Target, a zinc-ribbon domain containing protein from Vampirovibrio sp.: MFTEKQINCVSCGNDFAFTAEEQEFFHSKGFQDPRKCKPCRQAAKQARRGGGGGGYDRGPRQLFDAVCASCGVDTQVPFQPSGAKPVYCRECFQNQQSSYY

Starting design, a 93-residue minibinder: SGYYLRRVKRIYREMKRFADRQALLIRDEEAAEWFLWLMDEMLPKFLNFADLVLDQIEYAESEEEKERLMNQVERFGEEFLRVARRKVKKYNQ

Backbone model:
Amino acid sequence: MFTEKQINCVSCGNDFAFTAEEQEFFHSKGFQDPRKCKPCRQAAKQARRGGGGGGYDRGPRQLFDAVCASCGVDTQVPFQPSGAKPVYCRECFQNQQSSYY
Amino acid sequence: SGYYLRRVKRIYREMKRFADRQALLIRDEEAAEWFLWLMDEMLPKFLNFADLVLDQIEYAESEEEKERLMNQVERFGEEFLRVARRKVKKYNQ
């Protein structure tokens, strides 16, 4: 059983919370506790990707407004809707795929 | 190190190339576009997981531990492709 704990970031010196949920995930993967807070880990991620367009596609994703044909909520999709076919929000699309399997 | 980062980038490129090629081959325009959306959700999840593993590899003290950690990224990529191929087969029937 995991209980939230505080960890001192080795990069910036601030304490950060390492929650029970995060501890369960790390344990399931055989990971050591994090040594850096999320902002400092984000900086490390940027350093890995900072060579420009090397191996990662990091550009902003263009999103298009759409209305879910099933539940009517406003949603965004990464493709231009044609208007000829229904578009579904992520939740409704997932539900269709689950029943289809 | 750069060795493990290059391995992650190679797996990511394979996942992305597969997704992009399959969207062009799926005959239903809506299914192809939705397939790309599903892949775009999973590709960021892969990258976030891979970055956690690269952090862990930085902490690792043995090459055996680094390889065990890297194998988790490789398994993620393999499972992603297995599931994606199954979905493509369904759309092309």

The starting site comprised the target's aromatic patch at Phe25 and Phe31, the loop running on to Arg35, a basic helical face bearing Lys45, Arg48 and Arg49, and Tyr56 in a glycine-rich loop. Binder helix 2 made most of the contact, assisted by helices 1 and 3. Every structure and binding effect here was computed, not measured.

The first candidate, p.Glu30Gln/p.Trp34Tyr/p.Lys90Ala, replaced binder residues that had no lasting hold on the target. Carrying these replacements, the binder was predicted to be no different from the start, which remained the template, the best design so far. The pose shifted, and Gln30 and Tyr34 both reached target Phe79, yet the new contacts brought no evident benefit.

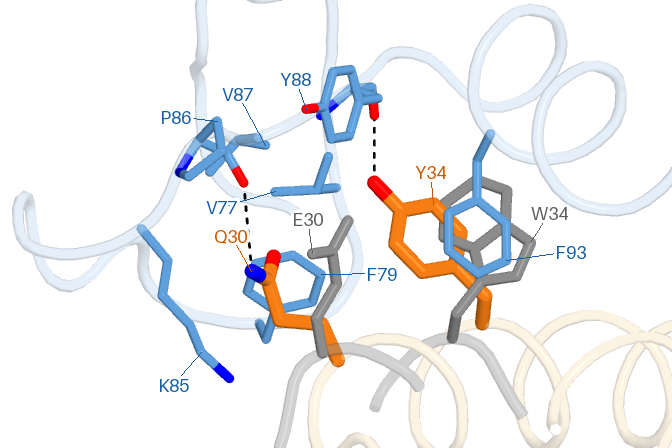
Binder p.Trp34Tyr and p.Glu30Gln, old side chains gray and new ones orange, with target Val77, Phe79, Tyr88 and Phe93 in blue. These views use one predicted model apiece and draw its polar contacts as dashes; the text counts only contacts that most of the models share.

In p.Trp37Leu/p.Leu38Glu/p.Asp40Glu/p.Leu81Tyr, only Asp40 had touched the target, grazing Arg61. What this variant did to predicted binding was improve it, and it became the template. In a shifted pose, Leu37 lay against target Arg61, Leu63 and Pro78, Glu38 hydrogen-bonded to Gln94, and Glu40 formed a salt bridge with Arg61. Binder Tyr81 stayed out of contact. A smaller hydrophobe and a longer acid plausibly fitted this surface better, though neither was tested alone.

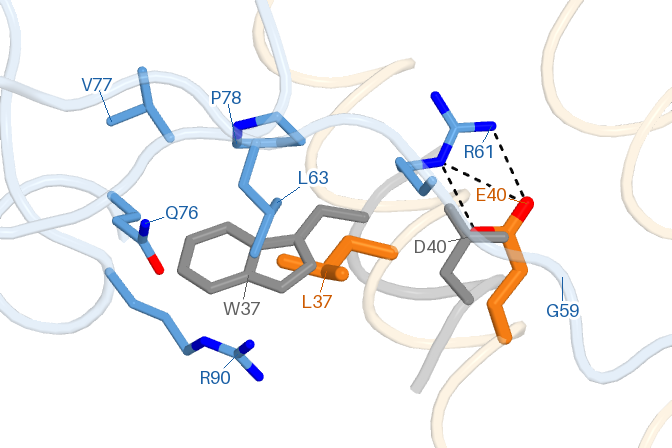
Binder p.Trp37Leu and p.Asp40Glu with target Arg61, Leu63 and Pro78.

The replacement p.Gln56Tyr altered a helix 2 residue that rested on target Phe31 and Gln32 and hydrogen-bonded to the Gln32 backbone. With tyrosine swapped in, the modelled binder ended up far weaker, and the candidate was dropped. Tyr56 kept those contacts and added target Phe26, but binder Tyr59 lost its bond to the Arg35 backbone and binder Glu58 traded Arg48 for Lys36. The bulky ring may have displaced its neighbours.

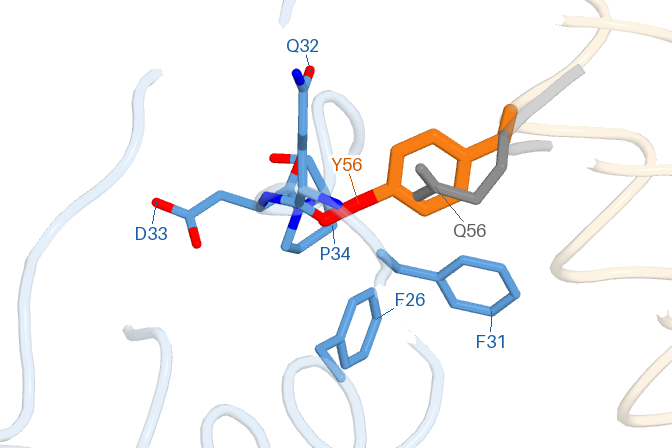
Binder p.Gln56Tyr with target Phe26, Phe31 and Gln32.

Next, p.Leu5Ile/p.Glu40Ala/p.Gln56Arg/p.Tyr91Met changed the partners of, respectively, target Arg48, Arg61, the Phe31 loop and the Phe93 helix. Carrying this set, the binder was expected to be far weaker than the template, which stood. Ile5 and Met91 preserved their packing, whereas Ala40 gave up the salt bridge and Arg56 no longer packed against target Gln32. Positions 40 and 56 were the likelier causes.

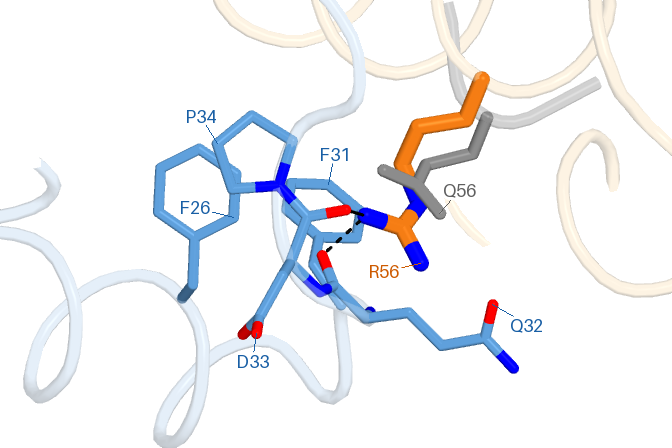
Binder p.Gln56Arg with target Phe26, Phe31 and Gln32.

The candidate p.Glu30Met/p.Glu33Leu/p.Asp55Met/p.Leu69Arg removed acids paired with target Lys85, Arg61 and Arg48, along with a leucine lying on Phe31. Its effect on computed binding was to reduce it sharply, so it was discarded. Met30 and Leu33 sat against target Phe79, Met55 met Phe26 and Pro34, and Arg69 left Phe31 for the Gly30 backbone. Losing so much negative charge against a basic target probably hurt, as may the lost leucine packing.

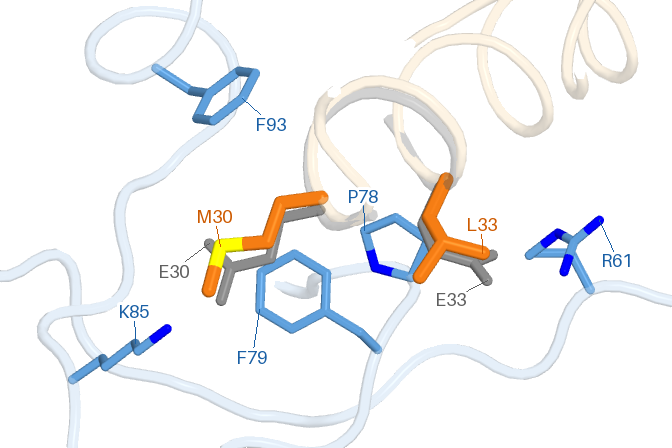
Binder p.Glu33Leu and p.Glu30Met with target Arg61, Pro78, Phe79 and Lys85.

On helix 3, p.Gln72Leu replaced a residue hydrogen-bonded to the backbone of target Lys29. With leucine swapped in, the binder was predicted to bind just like the template, which was retained. Leu72 reached target Phe31, while binder Arg68 took over the backbone bond, apparently an even exchange.

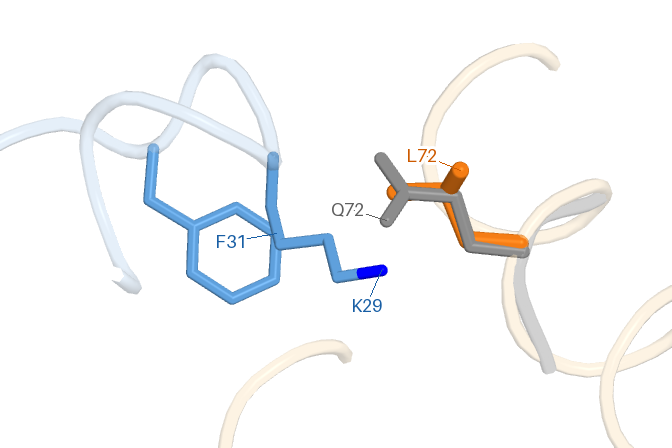
Binder p.Gln72Leu with target Lys29 and Phe31.

Before p.Tyr12Asn/p.Glu40Lys/p.Phe49Asn, Tyr12 had brushed target Asp57 and Arg58, Glu40 had paired with Arg61, and Phe49 had lain against Phe25, Lys29 and Phe31. Carrying these replacements, the binder was modelled as weaker, and they were left behind. Asn12 and Asn49 made only glancing contact, and Lys40 bonded to the target Gly59 backbone without the salt bridge. Both the charge reversal and the missing aromatic ring could have contributed.

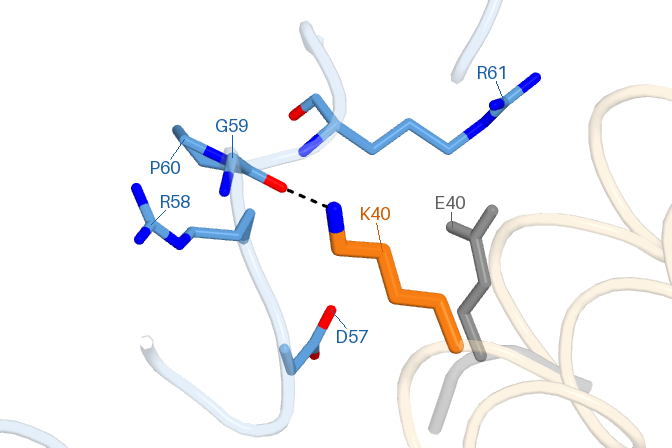
Binder p.Glu40Lys with target Arg58, Gly59 and Arg61.

With p.Tyr91Ile, helix 3 gave up a ring that leaned on target Phe93 and Gln97. What this did to predicted binding was essentially nothing, and the template stayed. Ile91 only grazed target Gln97, suggesting that the ring's packing had been worth little.

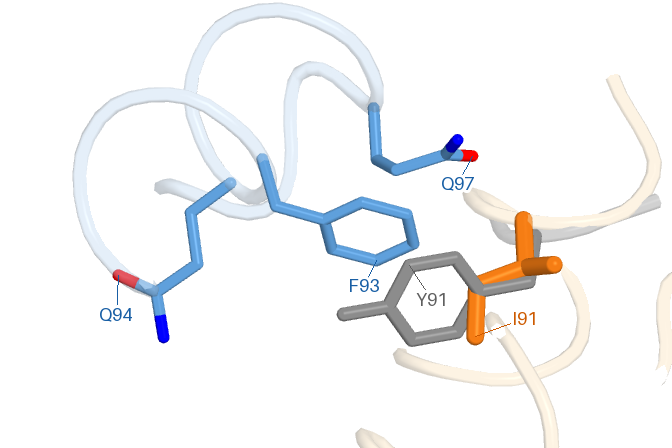
Binder p.Tyr91Ile with target Phe93, Gln94 and Gln97.

The candidate p.Glu33Ala/p.Asp51Ser/p.Tyr59Gln replaced acids bridged to target Arg61 and Arg48, and a tyrosine set against Gln32 and Arg35. With these swapped in, the binder ended up stronger in the prediction and became the template. Ala33 still touched target Pro78 and Phe79, Ser51 hydrogen-bonded to Arg48, and Gln59 bonded to the backbones of Asp33 and Arg35. Binder Glu58 also gained a salt bridge to target Lys36. The glutamine amide perhaps suited the exposed loop backbone, but its share was not isolated.

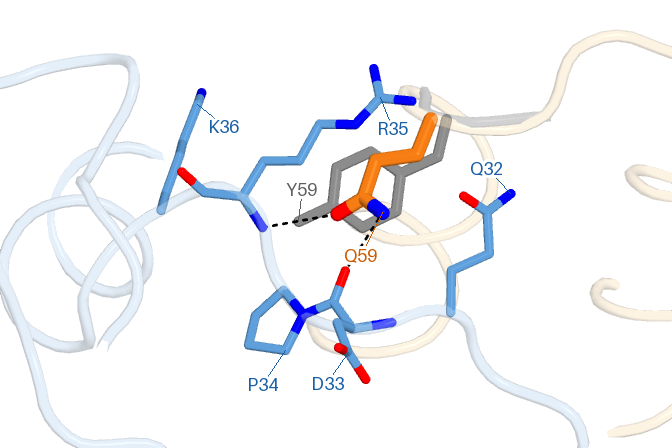
Binder p.Tyr59Gln with target Gln32, Asp33 and Arg35.

In p.Tyr12Ile/p.Ala33Ile/p.Leu47Trp/p.Ser51Trp, Tyr12 had been free of the target and Leu47 had skimmed its Lys45, while Ala33 and Ser51 held the contacts just described. The variant's effect on modelled binding was to reduce it, and it was set aside. Ile12 and Trp47 found no stable partner, Ile33 lost target Phe79, and Trp51 spread over Lys45, Arg48 and Arg49 without serine's side-chain hydrogen bond. Extra bulk at 33 and 51 may have fitted poorly.

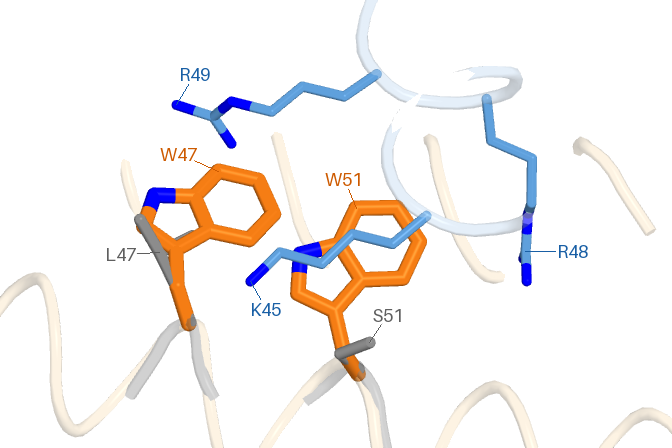
Binder p.Ser51Trp and p.Leu47Trp with target Lys45, Arg48 and Arg49.

Then came p.Ala31His/p.Ser51Ala/p.Glu58Gln/p.Tyr91Phe. Ala31 and Tyr91 had touched target Phe93, Ser51 had bonded to Arg48, and Glu58 had bridged Lys36 and Arg48. Carrying this set, the binder was predicted to be weaker than the template, which was kept. His31 and Phe91 maintained their packing, but Ala51 lacked the hydroxyl and Gln58 made no salt bridges. A looser grip around target Arg48 seemed the best explanation.

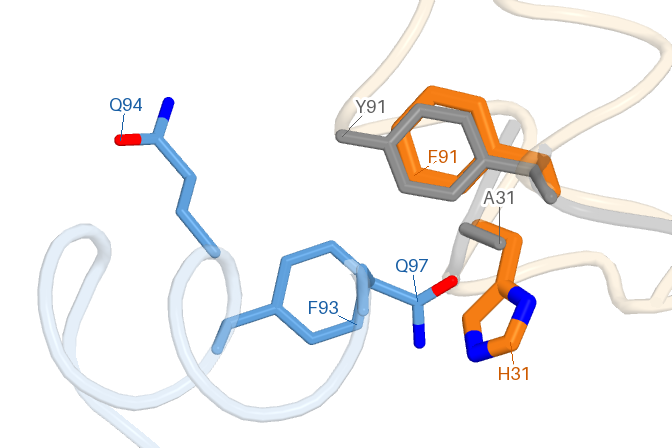
Binder p.Tyr91Phe and p.Ala31His with target Phe93, Gln94 and Gln97.

The candidate p.Tyr12Trp/p.Ala31Thr/p.Tyr91Val changed the unengaged Tyr12 and the same neighbours of target Phe93. Once these were swapped in, computed binding ended up much like the template's, and they were not adopted. Trp12 brushed target Asp57, Thr31 stayed on Phe93, and Val91 fell out of contact, again implying that position 91 mattered little.

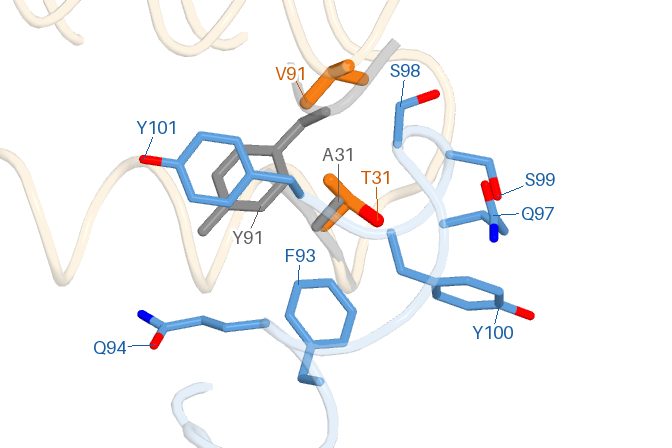
Binder p.Tyr91Val and p.Ala31Thr with target Phe93, Gln94 and Gln97.

The replacement p.Lys90Met neutralised a helix 3 side chain lying against target Gln97. Carrying it, the binder was expected to be no different, so the template was unchanged. Met90 made the same contact, which presumably did not depend on charge.

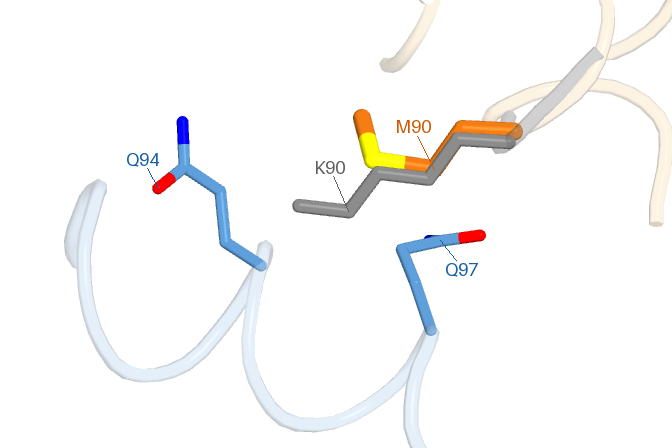
Binder p.Lys90Met with target Gln94 and Gln97.

On helix 1, p.Lys16Ala shortened a residue that lay on target Tyr56 and bonded to its backbone. What this variant did to predicted binding was improve it, making it the template. The Ala16 backbone hydrogen-bonded to target Arg58, which also gained contacts with binder Tyr12, Glu40 and Leu43. Removing a long, positive side chain probably let that arginine settle between helices 1 and 2.

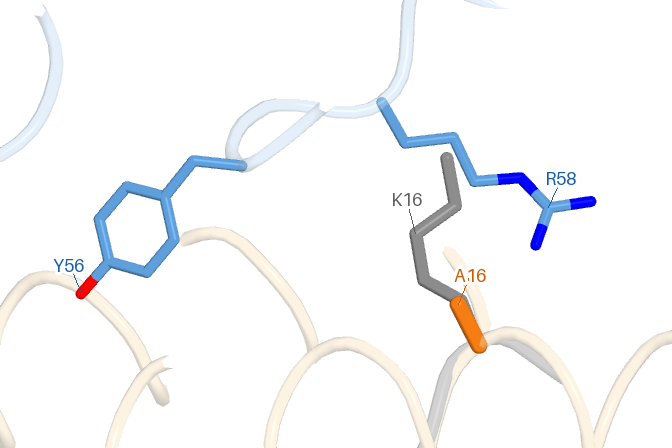
Binder p.Lys16Ala with target Tyr56 and Arg58.

Ahead of p.Trp34Tyr/p.Gln72Met/p.Lys90Ala, Trp34 had come to nestle among target Val77, Pro78, Phe79, Cys89, Arg90 and Phe93, while Gln72 bonded to the Lys29 backbone and Lys90 touched Gln97. With these swapped in, the modelled binder ended up weaker, and the template held. Tyr34 bonded to the target Tyr88 backbone but lost Cys89, Met72 lay on Lys29 and Phe31, and Ala90 lost contact. Since positions 72 and 90 had tolerated other replacements, the smaller ring at 34 was the main suspect. Its apparent harmlessness in the first candidate may have reflected that Trp34 was not yet engaged.

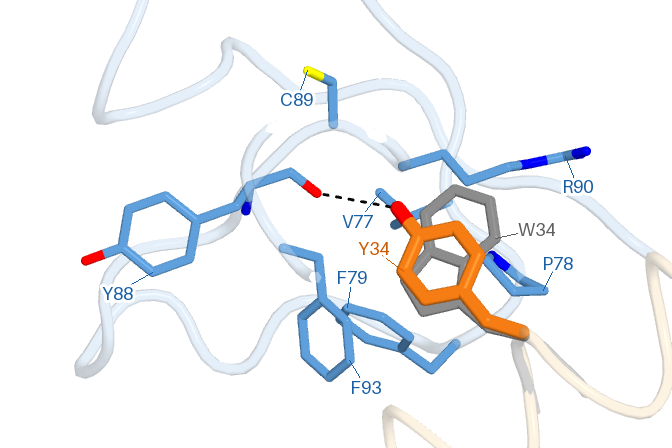
Binder p.Trp34Tyr with target Val77, Phe79, Tyr88, Cys89 and Phe93.

The replacement p.Leu52Ile altered a helix 2 residue at the fringe of target Phe25, Phe26 and Phe31. Carrying it, the binder was predicted to be weaker, and leucine stayed. Ile52 settled on target Phe31 while binder Asp55 lost its packing against Arg41. These small changes did not clearly explain the result.

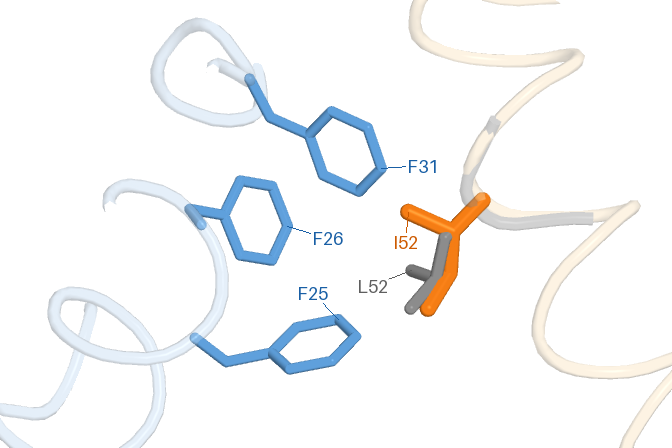
Binder p.Leu52Ile with target Phe25, Phe26 and Phe31.

The best design was the template established by p.Lys16Ala, in full p.Lys16Ala/p.Glu33Ala/p.Trp37Leu/p.Leu38Glu/p.Asp40Glu/p.Asp51Ser/p.Tyr59Gln/p.Leu81Tyr. It was predicted to bind far better than the start, through a confidently modelled interface.

Final design: SGYYLRRVKRIYREMARFADRQALLIRDEEAAAWFLLEMEEMLPKFLNFASLVLDQIEQAESEEEKERLMNQVERFGEEFYRVARRKVKKYNQ

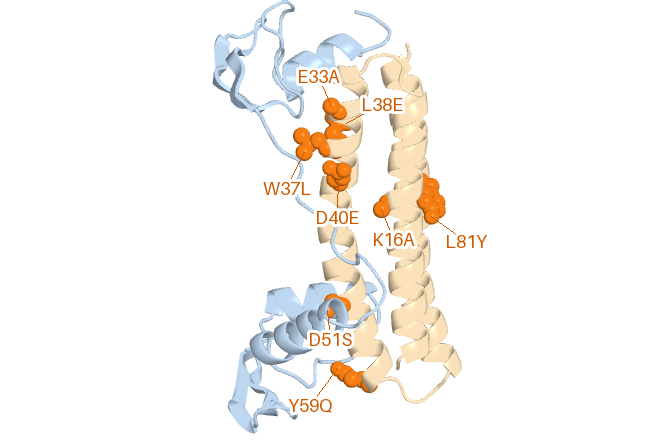
The whole final complex, target pale blue and binder pale orange, with side chains that differ from the start as orange spheres.

The predictions favoured an interface carried by binder helix 2, with acids at 40, 55 and 58 facing target Arg58, Arg61, Arg48 and Lys36. They favoured Trp34 and Leu37 on the hydrophobic surface around target Pro78, Phe49 against target Phe31, and glutamines at 56 and 59 along the target backbone from Gln32 to Arg35. Small side chains suited binder positions 16, 33 and 51, the last preferably with a hydroxyl, while 72, 90 and 91 tolerated change. Single replacements argued against tyrosine at 56, isoleucine at 52 and lysine at 16. The case against losing the acids at 40, 55 and 58, shrinking the rings at 34 and 49, or adding bulk at 33 and 51 rested on combined replacements and was less certain.